# Side-chain replacements in a nanobody against TrbM

The target is the bacterial conjugal transfer protein TrbM.

Target sequence: MKNTVITAVLLCAFAAGTAHAEEKADPNDPCVMVLCLAGKLDGSSPVECDPMYKSFMSIRKKNKHGFLPNHTADARKKKLNECPAADAGTVNKIISSFGRLKSF

Starting nanobody, numbered sequentially along the chain: QVQLQESGGGLVQAGGSLRLSCAASGSISRIVVAGWYRQAPGKQRELVAVIYDDDPGYADSVKGRFTISRDNAKNTVYLQMDSLRPEDTAVYYCNAIVKGSSSGFYWGQGTQVTVSS

Backbone model:
């Protein structure tokens, strides 16, 4: 058996990994969520972030009497803090601006 | 059209240093927020550094060894990597929200960093 077959398989693996980096953004990834919401603090809301905005807004707390803004902000803050690289100051700015909202 | 281009990757011995650059090109007024991700073979991609409004954030695995910064005049984000370890071996990707005629969210193509023991 010649080594040429092994070389071809290796090249395909590299191409697949690099070609799809931007297509792998998970809307529930807390780190991409922080990036998108930090941009929104600056008024920069690219359409590529719409799934992340929807995922953040889908985090809601309510009881039989309705929406609970403070509990919602706490749950959203906990989600963003799952990103190890997130700066506490940036997370606090995001939650202060958006944490209690029902919608954007 | 906006593109992000990484540079500065390569092969380095453990304990060495590298500086990665991520240059934004095209119709750009500024970089709003940027991050550096890395992905090792067989592992999930992880955010190791982020910068918003000149406030950096770092994953615990790189804190004290890596420094993110940016040069707004050059529309470039940097990652200074010191005290490199074999476990830092990965493809490093920048991503950013960039303001131009409209705002966009972009990923770079990636640059390989290999740390030998």
């Amino acid at each position: 058996m010649k080594n040429t077959v092994i070389t071809a398989v290796l090249l395909c693996a590299f191409a697949a990994g690099t070609a799809h980096a931007e297509e792998k953004a998970d809307p529930n990834d807390p780190c991409v969520m922080v990036l998108c919401l930090a941009g929104k603090l600056d008024g920069s809301s690219p359409v590529e972030c719409d799934p992340m905005y929807k995922s953040f807004m889908s985090i809601r707390k309510k009881n039989k009497h309705g929406f609970l803004p403070n509990h919602t902000a706490d749950a959203r803050k906990k989600k963003l803090n799952e990103c190890p690289a997130a700066d506490a100051g940036t997370v606090n700015k995001i939650i202060s601006s958006f944490g209690r909202l029902k919608s954007f | 059209q906006v593109q992000l281009q990484e540079s500065g990757g390569g092969l380095v011995q453990a304990g060495g240093s590298l500086r990665l650059s991520c240059a934004a090109s095209g119709s750009i007024s500024r970089i709003v927020v940027a991050g550096w991700y890395r992905q090792a073979p067989g592992k999930q991609r992880e955010l190791v550094a982020v910068i918003y409004d000149d406030d950096p954030g770092y994953a615990d695995s790189v804190k004290g060894r890596f420094t993110i910064s940016r040069d707004n005049a050059k529309n470039t984000v940097y990652l200074q990597m010191d005290s490199l370890r074999p476990e830092d071996t990965a493809v490093y990707y920048c991503n950013a929200i960039v303001k131009g005629s409209s705002s966009g969210f972009y990923w770079g193509q990636g640059t390989q960093v290999t740390v030998s023991s």

All structures and binding effects described here are computed, and none has been measured.

## 1. Positions 30 and 103

With lysine in place of Arg30 and phenylalanine in place of Ser103, the binder is expected to bind far less tightly. CDR1 loses its salt bridge to target Asp42, although lysine keeps the charge. In CDR3, Phe103 spreads over the target's Gly43–Pro46 loop, but the broader contact does not rescue the pair.

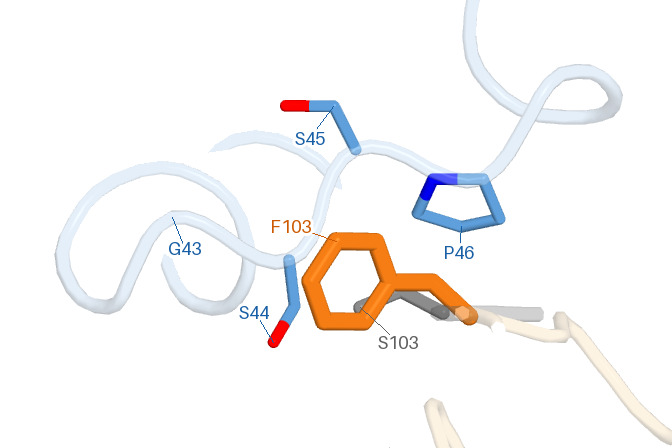
Phenylalanine in place of Ser103 beside target Gly43–Pro46, with the old side chain gray, the new one orange and target residues blue. Dashes in these pictures mark polar contacts in a single prediction; some don't hold up in repeat predictions, and the text doesn't count them.

## 2. Positions 33 and 57

Lysine in place of Val33, with glutamate in place of Gly57, is predicted to be highly unfavorable. No reliable complex emerges. The lysine may bury a charge where valine meets target Leu35 and Ala38, and the CDR2 glutamate may repel target Asp87.

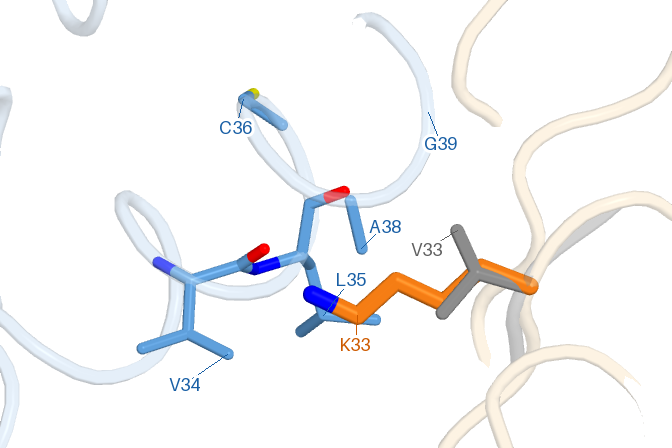
Lysine in place of Val33, overlaid on the baseline pose near target Leu35 and Ala38.

## 3. Positions 55 and 105

The predicted effect of asparagine in place of Asp55 and glutamine in place of Phe105 is a large reduction in binding. The binding mode becomes uncertain. Asparagine cannot keep the salt bridge to target Lys93, and polar glutamine seems a poor substitute for a ring resting on target Val32, Pro46, Glu48 and Cys49.

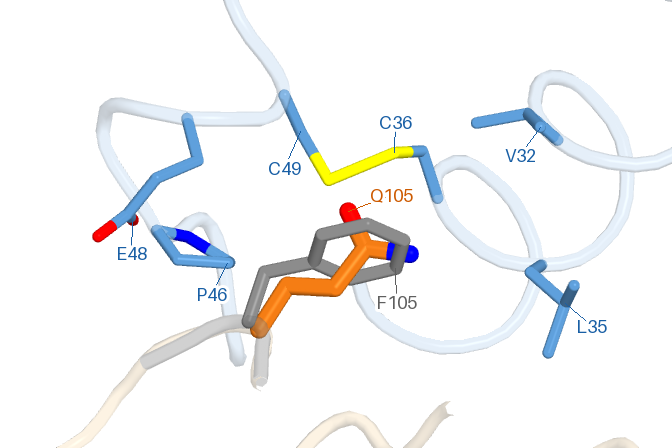
Glutamine in place of Phe105, overlaid on the baseline pose near target Val32, Pro46 and Cys49.

## 4. Positions 55 and 56

With proline in place of Asp55 and leucine in place of Pro56, binding is expected to be much weaker. Leu56 gains a backbone hydrogen bond to target Asp87 and touches Thr90, but the bridge to Lys93 disappears. Binder Tyr37 and Tyr52 also leave target Leu35 and Leu41, respectively, suggesting that moving the proline shifts the wider interface.

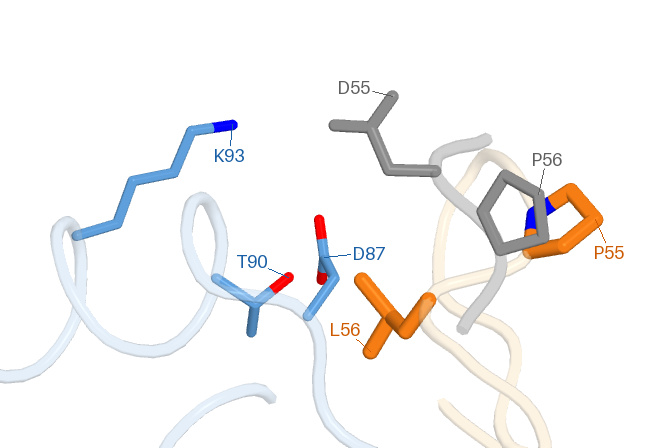
Proline in place of Asp55 and leucine in place of Pro56, near target Asp87, Thr90 and Lys93.

## 5. Positions 33 and 52

Leucine in place of Val33, with isoleucine in place of Tyr52, is modelled as strongly unfavorable. No dependable pose remains. Both original residues contact target Ala38, so shape probably matters here as well as hydrophobicity.

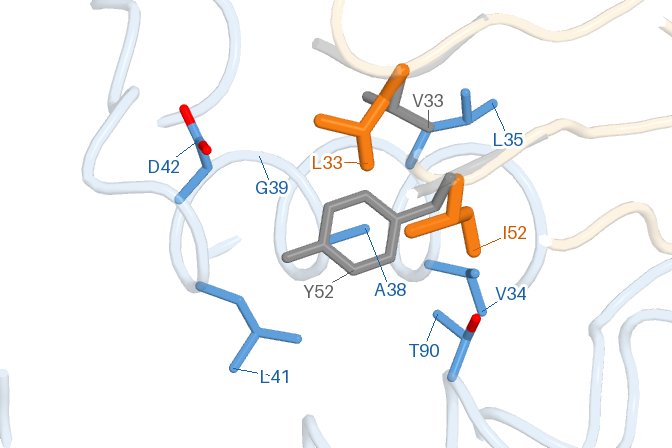
Leucine in place of Val33 and isoleucine in place of Tyr52, overlaid on the baseline pose near target Leu35, Ala38 and Leu41.

## 6. Positions 57 and 105

Against the baseline, aspartate in place of Gly57 and tryptophan in place of Phe105 sharply reduce predicted binding. The complex is poorly defined. The aspartate would approach target Asp87, while tryptophan may be too large for the site between target Val32 and Pro46.

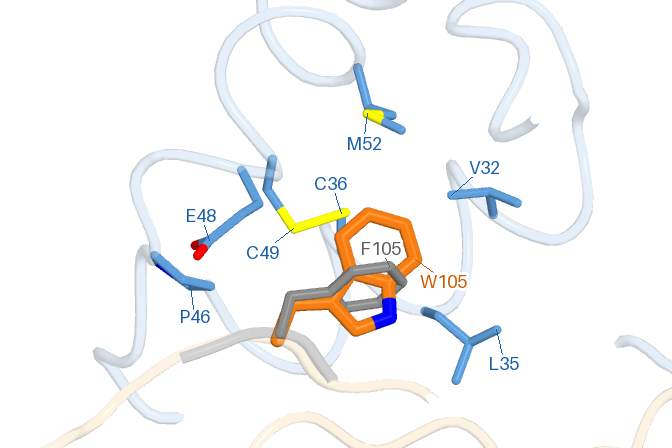
Tryptophan in place of Phe105, overlaid on the baseline pose near target Val32, Pro46 and Cys49.

## 7. Position 52

With leucine in place of Tyr52, the binder is expected to hold far less tightly. Leucine retains target Ala38 but loses Leu41, and CDR3 gives up contacts with target Cys36 and Pro46. The flat ring probably helps seat the whole binder.

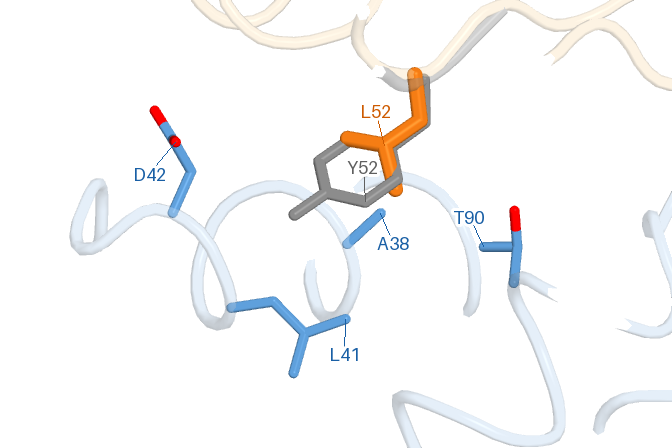
Leucine in place of Tyr52, near target Ala38 and Leu41.

## 8. Position 58

Leucine in place of Tyr58 is predicted to be unfavorable. This CDR2 position loses its backbone hydrogen bond to target Ala85, although neighboring Ala59 gains contact with target Pro84. Since leucine has the same backbone groups, the ring presumably helps position them.

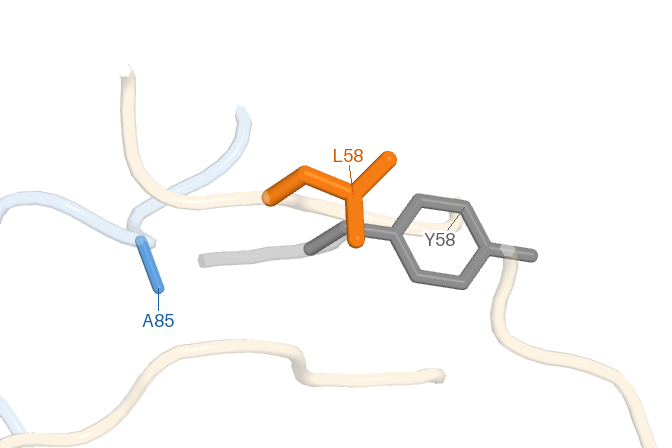
Leucine in place of Tyr58, beside target Ala85.

## 9. Position 57

The computed effect of tyrosine in place of Gly57 is a large loss of binding. No convincing pose is found. Glycine only grazes target Ala85 and Asp87, so its value may lie in leaving room or permitting a particular backbone shape.

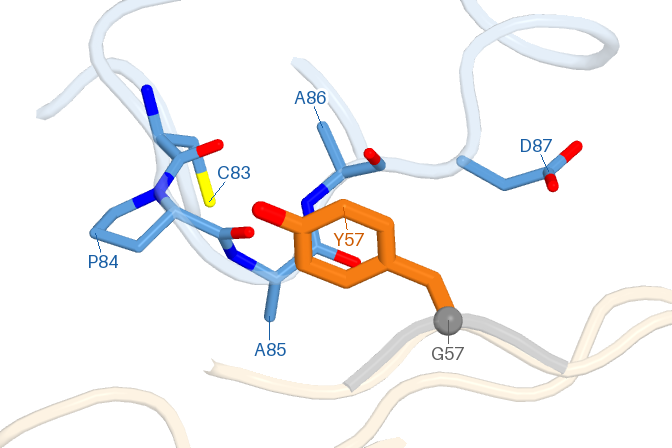
Tyrosine in place of Gly57, overlaid on the baseline pose near target Cys83–Asp87.

## 10. Positions 30 and 58

With tyrosine in place of Arg30 and phenylalanine in place of Tyr58, the binder is expected to bind about as tightly. A hydrogen bond to target Asp42 replaces the salt bridge. Phe58 preserves the backbone bond to target Ala85, suggesting that its ring suffices without a hydroxyl. The baseline stays unchanged.

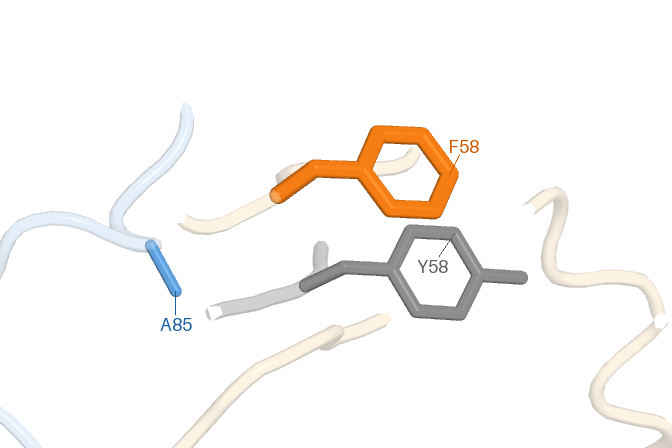
Phenylalanine in place of Tyr58, beside target Ala85.

## 11. Positions 52 and 97

Proline in place of Tyr52, with threonine in place of Ile97, is predicted to be very unfavorable. The binder has no reliable placement. Proline removes the ring and constrains CDR2, while threonine offers less hydrophobic surface to target Cys36 and Pro46.

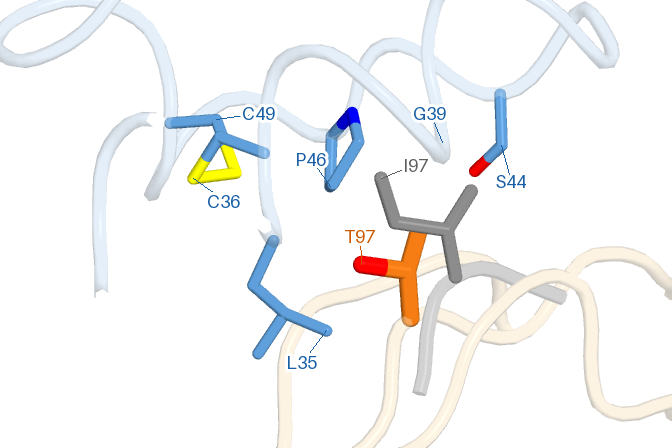
Threonine in place of Ile97, near target Cys36 and Pro46.

## 12. Positions 35 and 99

The modelled effect of phenylalanine in place of Gly35 and asparagine in place of Lys99 is a steep reduction in binding. Phe35 reaches target Cys31 and Leu35, and Asn99 hydrogen-bonds to the backbone of target Asp42. However, binder Tyr37 leaves Leu35, and Ser103 leaves target Ser44 and Pro46. The new contacts may displace better ones.

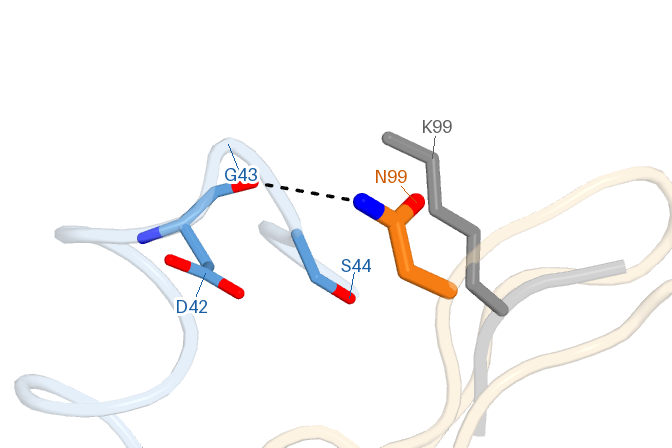
Asparagine in place of Lys99, beside target Asp42, Gly43 and Ser44.

## 13. Position 53

With glycine in place of Asp53, binding is expected to be about as tight. The salt bridge to target Lys93 is lost, perhaps cheaply because binder Asp55 also pairs with that lysine. The baseline keeps Asp53.

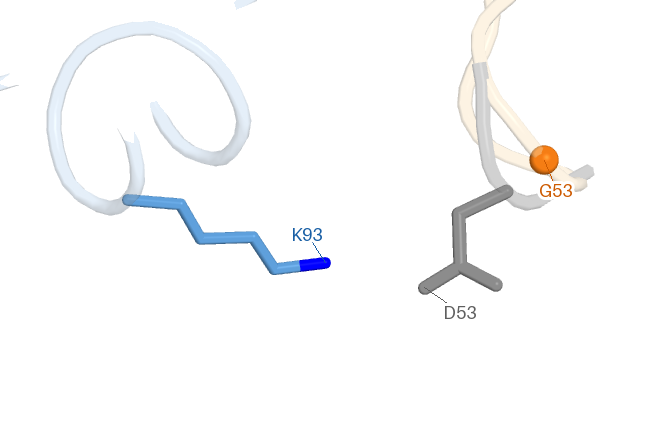
Glycine in place of Asp53, near target Lys93.

## 14. Positions 56 and 103

Serine in place of Pro56, with threonine in place of Ser103, is predicted to be highly favorable. Both keep their predecessors' contacts, with target Asp87 and with Ser44 and Pro46, respectively. Binder Asp55 gains target Gly89, and Phe105 gains Leu35 and Cys36, while Ile97 loses Cys36. The loops may settle more closely, though neither replacement can be credited alone. Both enter the baseline.

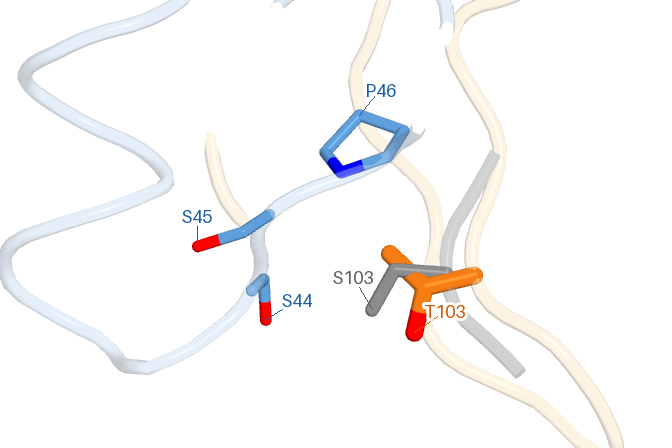
Threonine in place of Ser103, beside target Ser44, Ser45 and Pro46.

## 15. Positions 52 and 57

Against the new baseline, arginine in place of Tyr52 and asparagine in place of Gly57 greatly reduce predicted binding. Arg52 bridges to target Asp42, and Asn57 hydrogen-bonds to the backbone of target Ala85 and Ala86. Yet the arginine also approaches positively charged target Lys93, and binder Asp53, Val33 and Tyr37 all lose contacts. The polar gains apparently cannot offset this disturbance.

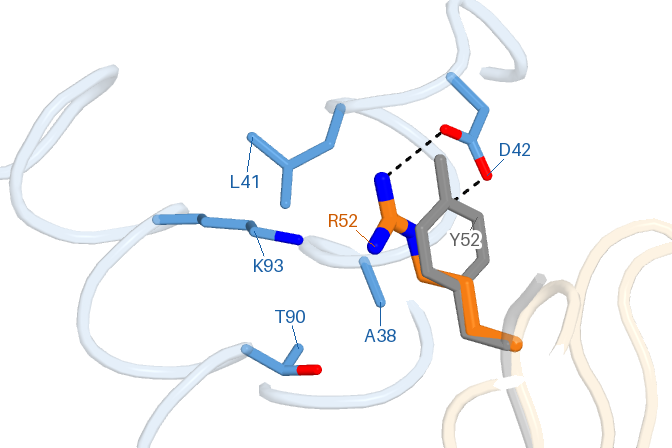
Arginine in place of Tyr52 near target Asp42 and Lys93, with the old binder overlaid on the new pose.

## 16. Positions 28 and 52

With asparagine in place of Ile28 and phenylalanine in place of Tyr52, the binder is expected to bind more tightly. CDR1 position 28 has no stable target contact before or after, and Phe52 still meets target Ala38, Leu41 and Thr90. This largely nonpolar site may suit a ring without a hydroxyl, but the unchanged contacts leave the gain unexplained. Both replacements carry forward.

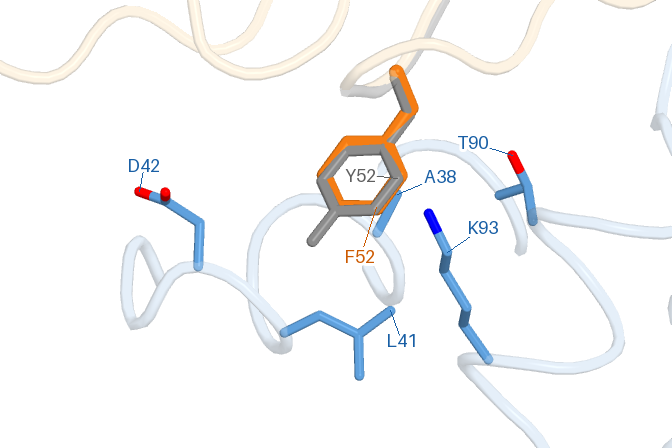
Phenylalanine in place of Tyr52, near target Ala38, Leu41 and Thr90.

## 17. Positions 52 and 97

Tryptophan in place of Phe52, with glutamate in place of Ile97, is computed to be strongly unfavorable. No trustworthy pose results. The larger ring may crowd target Ala38, Leu41 and Thr90, while glutamate brings charge to a nonpolar contact with target Pro46.

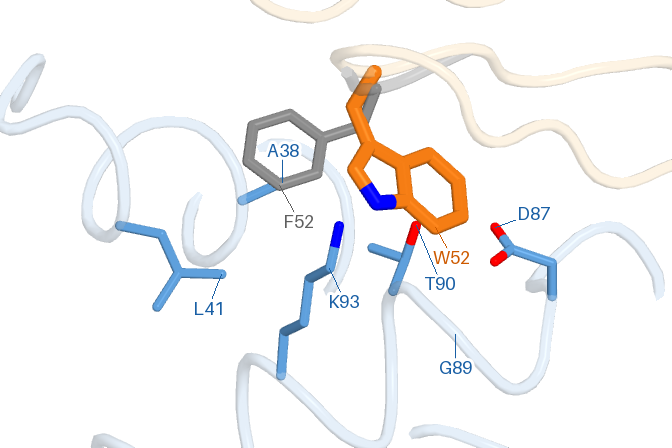
Tryptophan in place of Phe52, overlaid on the baseline pose near target Ala38, Leu41 and Thr90.

## 18. Position 95

The predicted effect of arginine in place of Asn95 is an improvement in binding. At the base of CDR3, asparagine only brushes target Leu35, and the longer arginine also brushes Val32. Such light contacts do not clearly explain the gain. Arg95 joins the baseline.

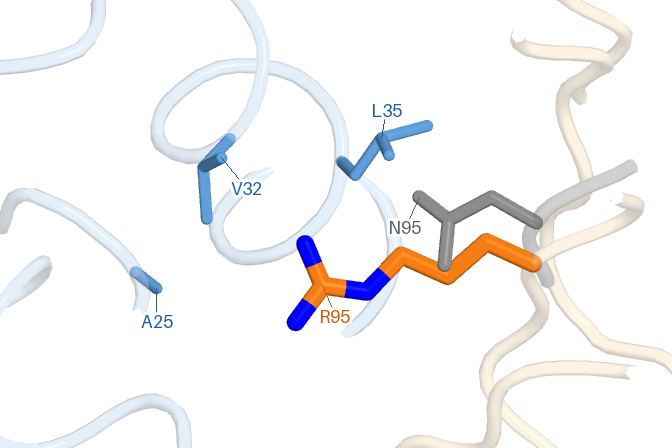
Arginine in place of Asn95, near target Val32 and Leu35.

## 19. Positions 55 and 99

With histidine in place of Asp55 and threonine in place of Lys99, binding is expected to stay about the same. Histidine rests against target Asp87, Gly89 and Lys93, giving up the salt bridge but perhaps relieving repulsion from Asp87. Position 99 remains peripheral, near target Ser44. Neither replacement is kept.

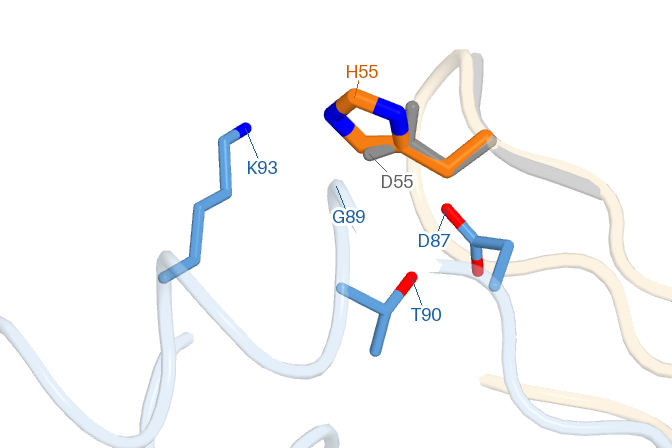
Histidine in place of Asp55, near target Asp87, Gly89 and Lys93.

## What the target asks of a binder

The best design is candidate 18, which carries Asn28, Phe52, Ser56, Arg95 and Thr103 and is predicted to bind far more tightly than the starting nanobody.

Final sequence: QVQLQESGGGLVQAGGSLRLSCAASGSNSRIVVAGWYRQAPGKQRELVAVIFDDDSGYADSVKGRFTISRDNAKNTVYLQMDSLRPEDTAVYYCRAIVKGSSTGFYWGQGTQVTVSS

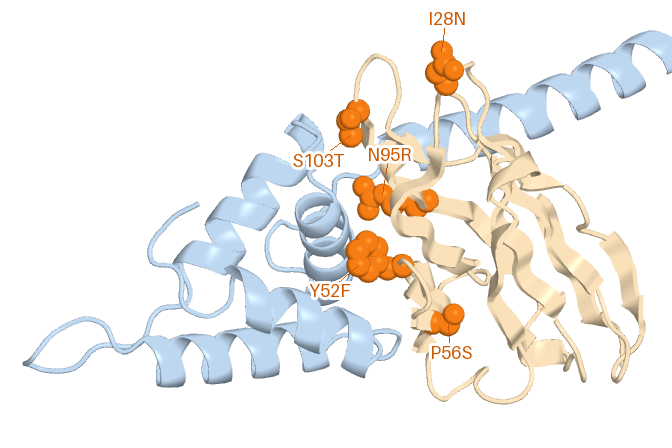
The final complex, with the target pale blue, the binder pale orange and the replaced side chains as orange spheres.

The predictions favor a closely fitted hydrophobic center. Binder Val33, Tyr37 and Phe105 cover the target helix around Leu35, Phe52 meets Ala38 and Leu41, and Ile97 rests on Pro46. Single replacements support a ring at 52 and 58 and glycine at 57. Evidence from pairs is less direct, but favors keeping Val33, Gly35, Ile97 and Phe105, with serine at 56 and threonine at 103. Arginine is preferred to asparagine at 95.

The polar rim appears more tolerant. Binder position 30 accepts arginine or tyrosine opposite target Asp42, and either of the bridges from Asp53 and Asp55 to target Lys93 can be given up in some candidates with little predicted cost. The models argue against charge or extra bulk in the center, a side chain at 57, and new contacts won at the expense of the existing packing.